A nanobody against a FAS1 domain-containing protein

The starting design is a 123-residue nanobody set against a largely helical surface of a FAS1 domain-containing protein from Bacteroidales. All structures and binding outcomes described here are computed, not measured.

Target sequence: MKKIAKQIKGWMTILIFMLSVSSCIQDNFWYSGVSNGKFDGSLLEYLEAPGHSYNWDSTALMVRHAGEEIVRIFEGNDPDLKEITFFGPTNHSIRRYMLEKGIKRVTDMDPTWCAAQLKRHIVKGKIYRDDVPAGKPATSGAAVGEGGKDYTTLAGNRIHLYTYKTDYNGVAEMGPVTLFGSSLDSPFGVKNFEELASTNIEPNNCVVHSLGYDFTLGNM

Starting nanobody: QVQLQESGGGLVQPGGSLRLSCAASGFTVRDYFMNWVRQAPGEGREWVSSISPGGGRTYYADSVKGRFTIARDNVKNTLYLLMDSLKSDDTAVYYCARDGQSDRDEDEDRFSWGQGTQVTVSS

Predicted starting complex, target first:
Amino acid sequence: MKKIAKQIKGWMTILIFMLSVSSCIQDNFWYSGVSNGKFDGSLLEYLEAPGHSYNWDSTALMVRHAGEEIVRIFEGNDPDLKEITFFGPTNHSIRRYMLEKGIKRVTDMDPTWCAAQLKRHIVKGKIYRDDVPAGKPATSGAAVGEGGKDYTTLAGNRIHLYTYKTDYNGVAEMGPVTLFGSSLDSPFGVKNFEELASTNIEPNNCVVHSLGYDFTLGNM
Amino acid sequence: QVQLQESGGGLVQPGGSLRLSCAASGFTVRDYFMNWVRQAPGEGREWVSSISPGGGRTYYADSVKGRFTIARDNVKNTLYLLMDSLKSDDTAVYYCARDGQSDRDEDEDRFSWGQGTQVTVSS
Repeated sequence: MKKIAKQIKGWMTILIFMLSVSSCIQDNFWYSGVSNGKFDGSLLEYLEAPGHSYNWDSTALMVRHAGEEIVRIFEGNDPDLKEITFFGPTNHSIRRYMLEKGIKRVTDMDPTWCAAQLKRHIVKGKIYRDDVPAGKPATSGAAVGEGGKDYTTLAGNRIHLYTYKTDYNGVAEMGPVTLFGSSLDSPFGVKNFEELASTNIEPNNCVVHSLGYDFTLGNM
Repeated sequence: QVQLQESGGGLVQPGGSLRLSCAASGFTVRDYFMNWVRQAPGEGREWVSSISPGGGRTYYADSVKGRFTIARDNVKNTLYLLMDSLKSDDTAVYYCARDGQSDRDEDEDRFSWGQGTQVTVSS
């Protein structure tokens, strides 16, 4: 039984891998990173969709491992949370945590801890990048810079968000608009992060902001 | 079938340099997140560096930034760690590790590991 299931799963992994590699230009060139990020499905379906496994496979498994409450939220089936914003740790963020803790499989993490961590990444309602006020990074001695806005997650921790145009070719504020954030209530002190892409990813029930690869799971 | 074999470790003086290699078989290095992880005697594992599929992004622990460089050679199917300005705190067994592509195989560990290569920095 396990050997047959392992072979079938292995073939699915090869197909998903080949589709992901072969589709990085053909299937995804229309997205260029700057088109609208609409996805016809729930947040959970987005995370599990074919072609998304390189960025989201561990995150999706973490969501399912966290239990029915979290799954219901990510499916858009929680009556009090029809619309959410997910500040998503990607596979890299989760796998870095696993490497350092010696964790072999996502399902070896404590499911109660997983649920608690995921709630620290969710804000009720949709927050598009362009809804976030402009701001500046903090200066020496300050937790947050000028501008921006604070948001409270499902877990009650605070996230400070701001948008900022970076420099381009030495000219101030000619670069792309980027969403920056700070986790104000991280157990490890204030932790900064930025979004990986310039577009809002929009499954049917939410807005997703992909956290940068230098974000480590547990730091929110 | 998936095999990773590290080499290139050894004894060096502080300030010296080493180049570690991780020869891979059974998969194409270009297509996976690849990692260097180290473990000093009596200590837990410490992530050192990663390289994304296709090689577009590299990542480093703060303790090694500016001194270490992760790279790969797609022709030789080999991952490298170029280590400069070595310190005694860099003494450890260095492992390469491959991230899996899918977490949905419940019978397989997330990472495939090599055997390790010893780096000793001794004044």

Residues are numbered sequentially along each chain, not by an antibody scheme. The binder's N35, V37, F111 and W113 gather around target L99, while its W47 lies against target R96 and E100. In CDR3, D99, R104 and D109 form salt bridges with target R95, D57 and R105, respectively. Binder R110 rests on target M98, near target R95.

Each design is compared with the parent, meaning the best design up to that point.

1. By the model's reckoning, the S52T, R110V variant is a far stronger binder than the starting design, and it becomes the parent. Binder R110 holds a positive charge close to target R95. Valine removes that charge and fits against target R95, M98 and K104, keeping the main-chain hydrogen bond to K104. In CDR2, T52 meets target Y213, where serine has no steady partner. The pose shifts, adding contacts that include a hydrogen bond from the backbone of binder G100 to target R95. Relief of repulsion is a plausible cause, but the effects of the two substitutions cannot be separated.

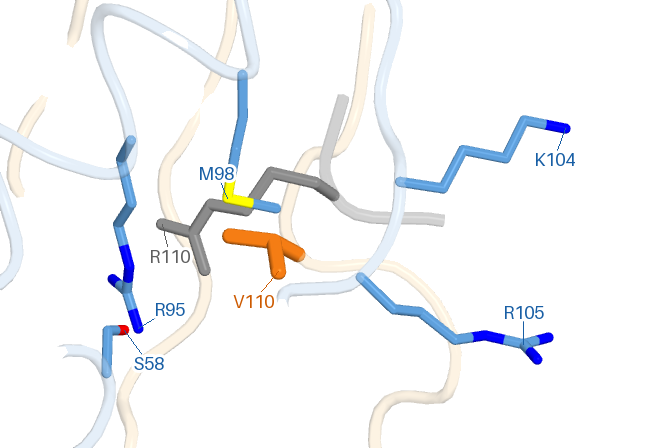
R110V, with the old side chain in gray, the new one in orange, and target S58, R95, M98, K104 and R105 in blue. The close-ups each come from a single predicted structure, whose polar contacts are dashed; the text goes by what most predictions agree on, which may be fewer bonds.

2. Bearing F33L and V110L, the binder is predicted to hold the target with about the same strength, so the parent stays. Leucine at 33, in CDR1, lies against target H92 as phenylalanine does. Leucine at 110 keeps the contacts with target R95 and M98 and the backbone bond to K104, although it no longer packs against K104. In the shifted pose, binder R104 gains a hydrogen bond to target S53. Both sites appear to tolerate a modest exchange of nonpolar side chains.

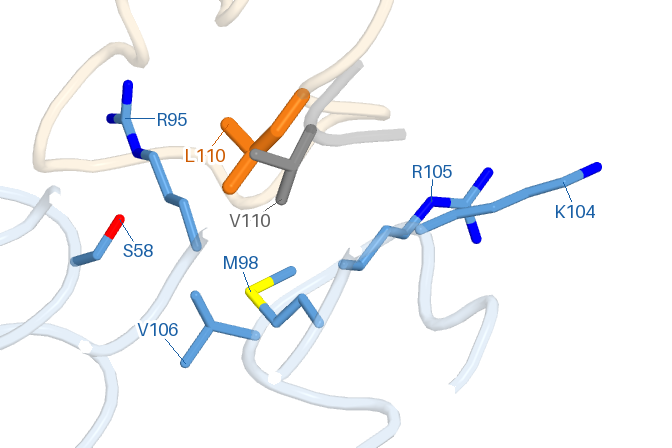
V110L among target S58, R95, M98, K104, R105 and V106.

3. Following R30G and F33P, the modelled complex shows greatly impaired binding, and the pair is dropped. Binder position 30 has no lasting contact in either form, and P33 still touches target H92, so the contacts do not explain the loss. Glycine loosens a backbone and proline constrains it, and either could reshape CDR1 and underlie the change in pose.

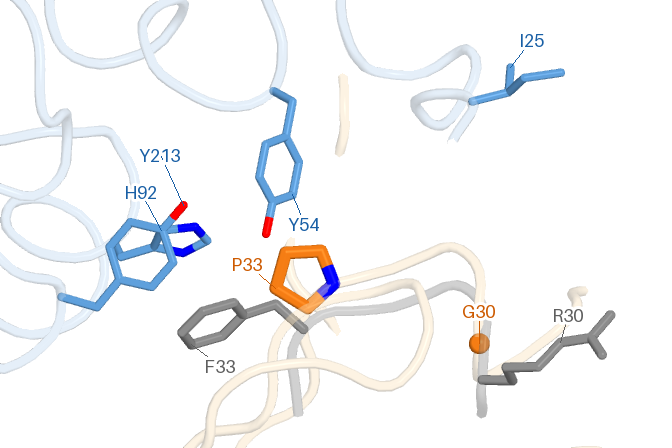
F33P and R30G, shown with target I25, Y54, H92 and Y213.

4. G100A renders the binder stickier toward the target in the prediction, and it is carried forward. This CDR3 residue hydrogen-bonds to target R95 through its backbone both before and after. The pose shifts, but the added methyl group finds no contact of its own. Alanine allows fewer backbone conformations than glycine, so it may help hold the loop in its bound shape.

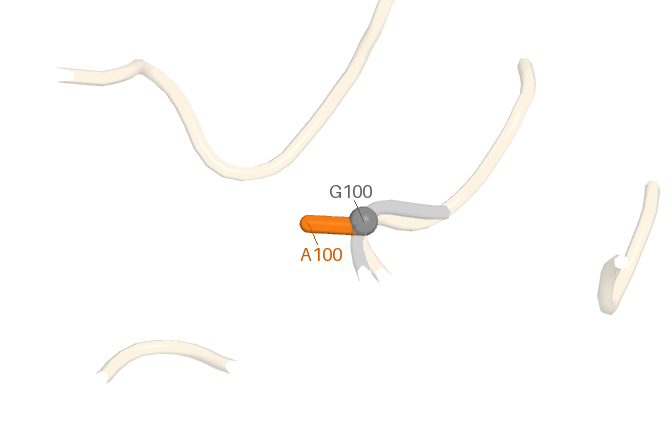
G100A, with the old binder laid onto the new pose and no target residue near enough to draw.

5. Predicted binding under F33E and S102H is improved, and this design becomes the parent. Binder E33 makes a hydrogen bond to target H92 in place of the phenylalanine's packing, and a carboxylate is a natural partner for a histidine ring. Binder position 102 gives up a hydrogen bond to target D57, with the histidine only grazing S53, D57 and R95. Elsewhere, binder E106 settles onto target L61 and T107, while the contact of binder T52 with target Y213 is among those lost. The new bond to H92 may account for the gain, though this design alone cannot show it.

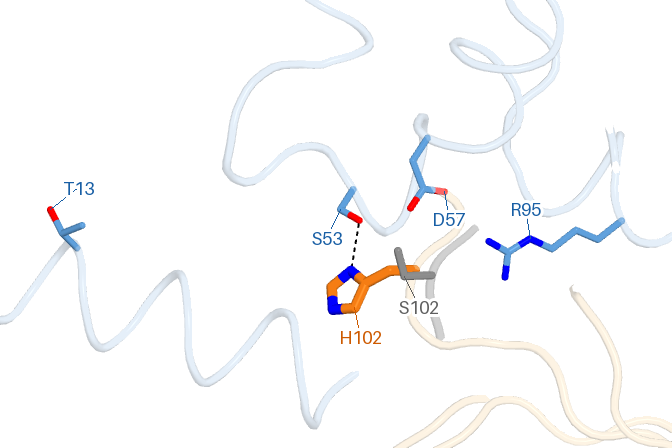
S102H beside target T13, S53, D57 and R95.

6. The G54R, R104Y variant is computed to be a weaker binder than the parent and is set aside. Binder position 54 makes no steady contact either way. Binder R104 lightly touches a patch containing the acidic target residues E48 and D57, whereas tyrosine brushes target S58, L61, R95 and V106. The pose moves, and binder D103 loses its hydrogen bond and packing with target S58. That loss, or the removal of a positive charge near the acidic patch, could explain the decline.

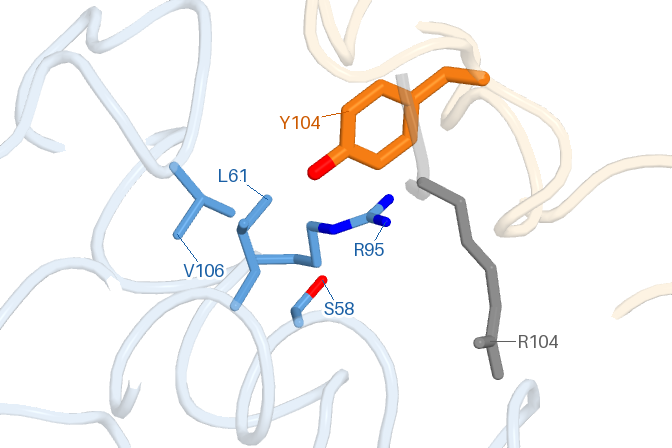
R104Y near target S58, L61, R95 and V106, with the old binder laid onto the new pose.

7. Bearing G56L and D99I, the binder is expected to bind less strongly, and neither substitution is kept. Binder L56 gains only a glancing contact with target D27. Isoleucine at 99 lies against target R95 and L99 but cannot reproduce the aspartate's salt bridge to R95. In the altered pose, binder E33 pairs with that arginine, while binder F111 loses contact with it. The new packing probably fails to repay the original charge pair, although G56L may share the blame.

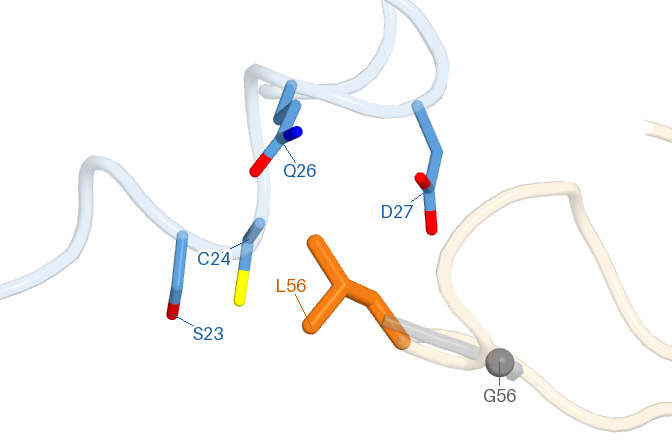
G56L, shown with target S23, C24, Q26 and D27.

8. Following E106Q, the complex shows essentially unchanged binding in the model, and the parent is retained. Binder E106 rests on target L61 and T107 and makes a backbone hydrogen bond to T107. Glutamine holds none of these steadily, which suggests that they add little net stability.

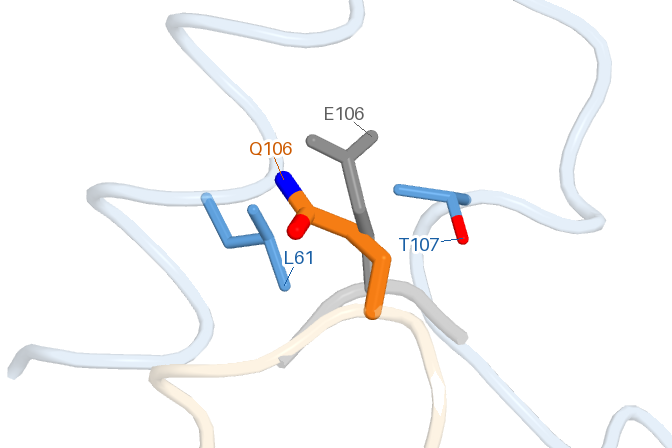
E106Q beside target L61 and T107.

9. Together, G54R and E108D leave the binder about as sticky toward the target as before in the prediction, and they are not adopted. The pose shifts, but binder R54 again finds no steady partner. Binder E108 skims target R105, and the shorter aspartate, with the same charge, skims K104 and R105. The tolerance of G54R here points to R104Y as the likelier cause of the decline in design 6.

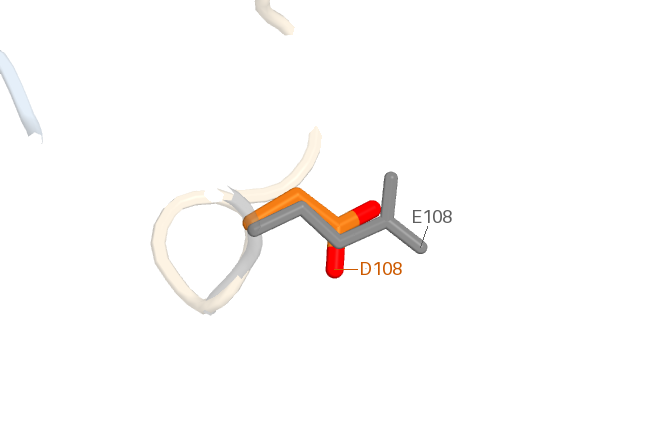
E108D, with the old binder laid onto the new pose and no target residue within drawing distance.

10. Computed binding under V110W is severely impaired, so valine stays. Tryptophan still contacts target R95 and M98 and keeps the main-chain bond to target K104. The pose changes, however, and hydrogen bonds disappear between binder A100 and target R95, and between binder D103 and target D57 and S58. Gains elsewhere, including a salt bridge from binder K65 to target D214, do not compensate. A site that accepts valine or leucine seems unable to house an indole ring without displacing the neighboring part of CDR3.

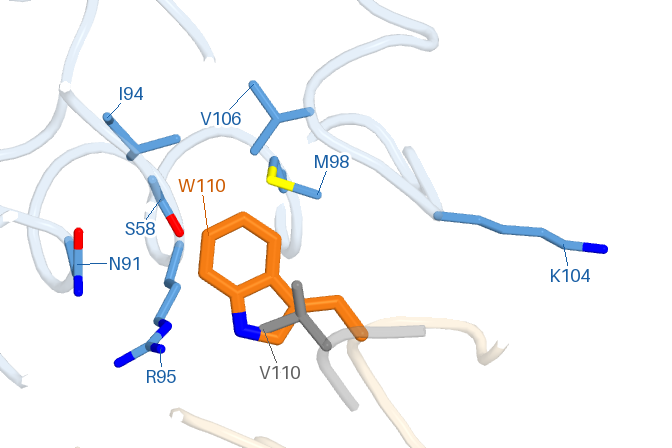
V110W among target S58, N91, I94, R95, M98, K104 and V106.

11. By the model's reckoning, the H102S variant is about as good a binder as the parent, which remains in place. Serine, like histidine, makes only marginal contact here with target S53, D57 and R95. Because this reversal undoes half of design 5 at no evident cost, it indicates that F33E supplies that design's gain.

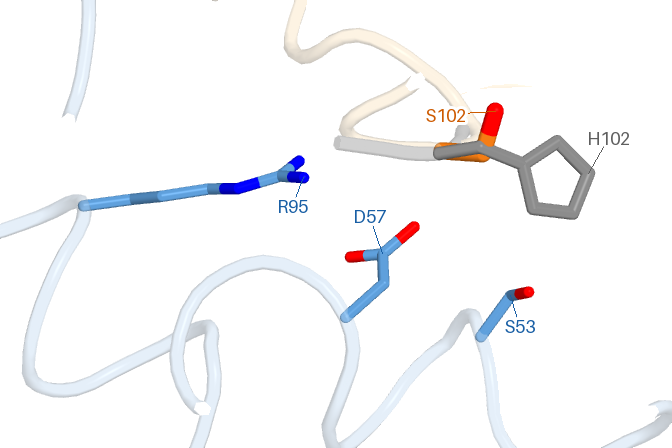
H102S near target S53, D57 and R95, with the old binder laid onto the new pose.

12. Bearing D109P, the binder has much the same predicted strength, and the parent stands. Binder D109 lies against target K104 and forms a salt bridge with target R105, while proline merely brushes both. Target L61 also exchanges its contact with binder E106 for one with D103. The salt bridge may be worth little, as is common for ion pairs exposed to water, or the rigidity of proline may offset its loss.

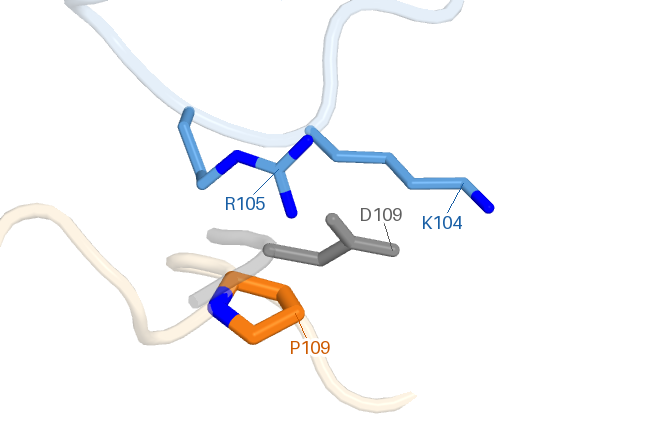
D109P beside target K104 and R105.

13. Following N35M and D103Y, the complex shows impaired binding in the calculation, and both are discarded. Methionine at binder position 35 meets target L99, as asparagine does. Tyrosine at 103 keeps the backbone bond to target D57 but gives up the aspartate's packing against D57 and S58 and its hydrogen bond to S58. It reaches instead to target L61 and V106, bonding to the V106 backbone. A small polar group may suit this spot better, but a cost from the longer side chain at 35 cannot be excluded.

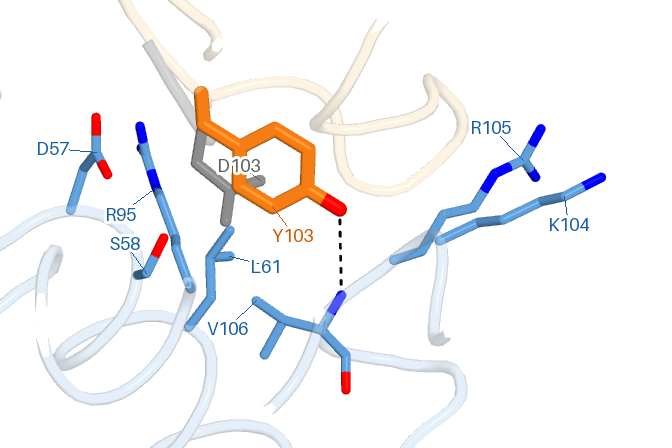
D103Y among target D57, S58, L61, R95, K104, R105 and V106.

14. D31E makes the modelled binder neither noticeably more nor less sticky, and it is not carried forward. Although the pose shifts, this CDR1 position has no stable target contact with either residue. Lengthening the side chain while keeping its charge appears to matter little.

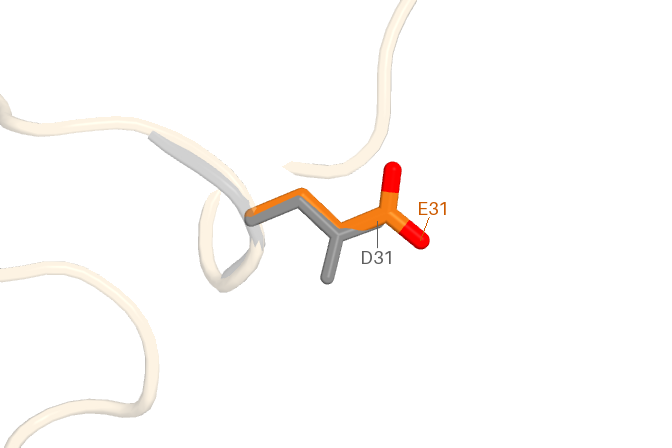
D31E, with the old binder laid onto the new pose and no target residue close enough to show.

15. Predicted binding under G54Y and H102S is preserved, and the parent is unchanged. Tyrosine at binder position 54, like glycine and arginine, finds no steady hold on the target. Binder S102 does form a hydrogen bond to target D57 this time, without apparent benefit, in keeping with the indifference between serine and histidine in design 11.

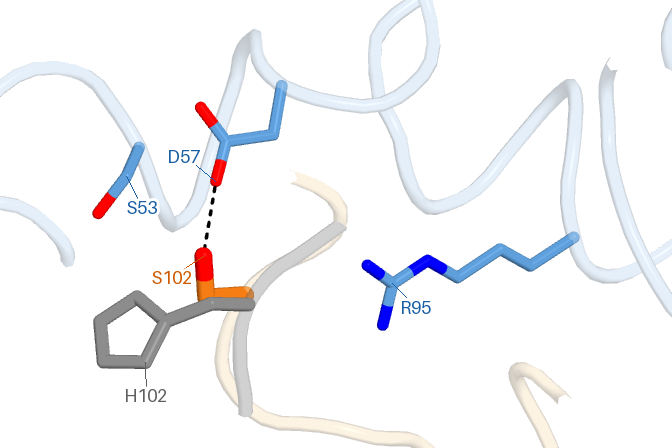
H102S beside target S53, D57 and R95.

The best design overall is design 5, which differs from the start by F33E, S52T, G100A, S102H and R110V. It is predicted to bind far better than the starting nanobody, and its interface is modelled with confidence.

Final sequence: QVQLQESGGGLVQPGGSLRLSCAASGFTVRDYEMNWVRQAPGEGREWVSSITPGGGRTYYADSVKGRFTIARDNVKNTLYLLMDSLKSDDTAVYYCARDAQHDRDEDEDVFSWGQGTQVTVSS

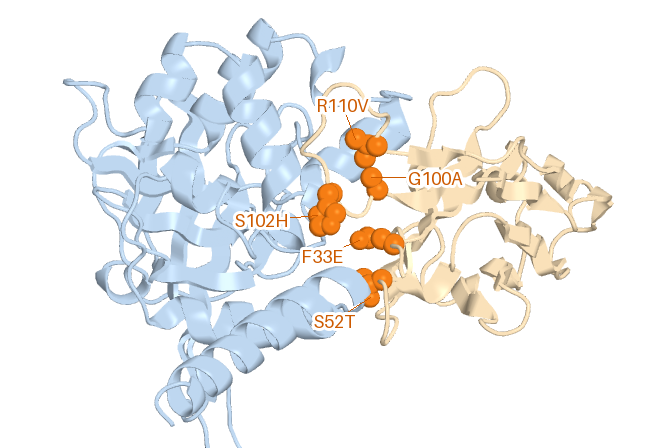
The whole final complex, with the target in pale blue, the binder in pale orange, and the side chains that differ from the start as orange spheres.

The predictions favor a binder that covers the target's helical face from H92 to E100. Binder N35, V37, F111 and W113 surround target L99, with binder W47 against target R96 and E100, although none of these is varied alone. Target R95 is best met by an aspartate at binder position 99 and a backbone hydrogen bond from position 100, where alanine is preferred to glycine. Position 110 calls for a modest aliphatic side chain, valine or leucine, against target R95 and M98, with its backbone paired to target K104. Glutamate at 33 suits target H92, and the paired substitutions suggest keeping binder D103 and R104 near target D57.

The predictions disfavor a bulky ring at binder position 110. Less certainly, since these changes come in pairs, they also disfavor arginine at 110, isoleucine at 99, tyrosine at 103 or 104, and glycine at 30 combined with proline at 33. The substitutions tried at binder positions 31, 54, 102, 106, 108 and 109 appear to change predicted binding little, even where a hydrogen bond or salt bridge is lost.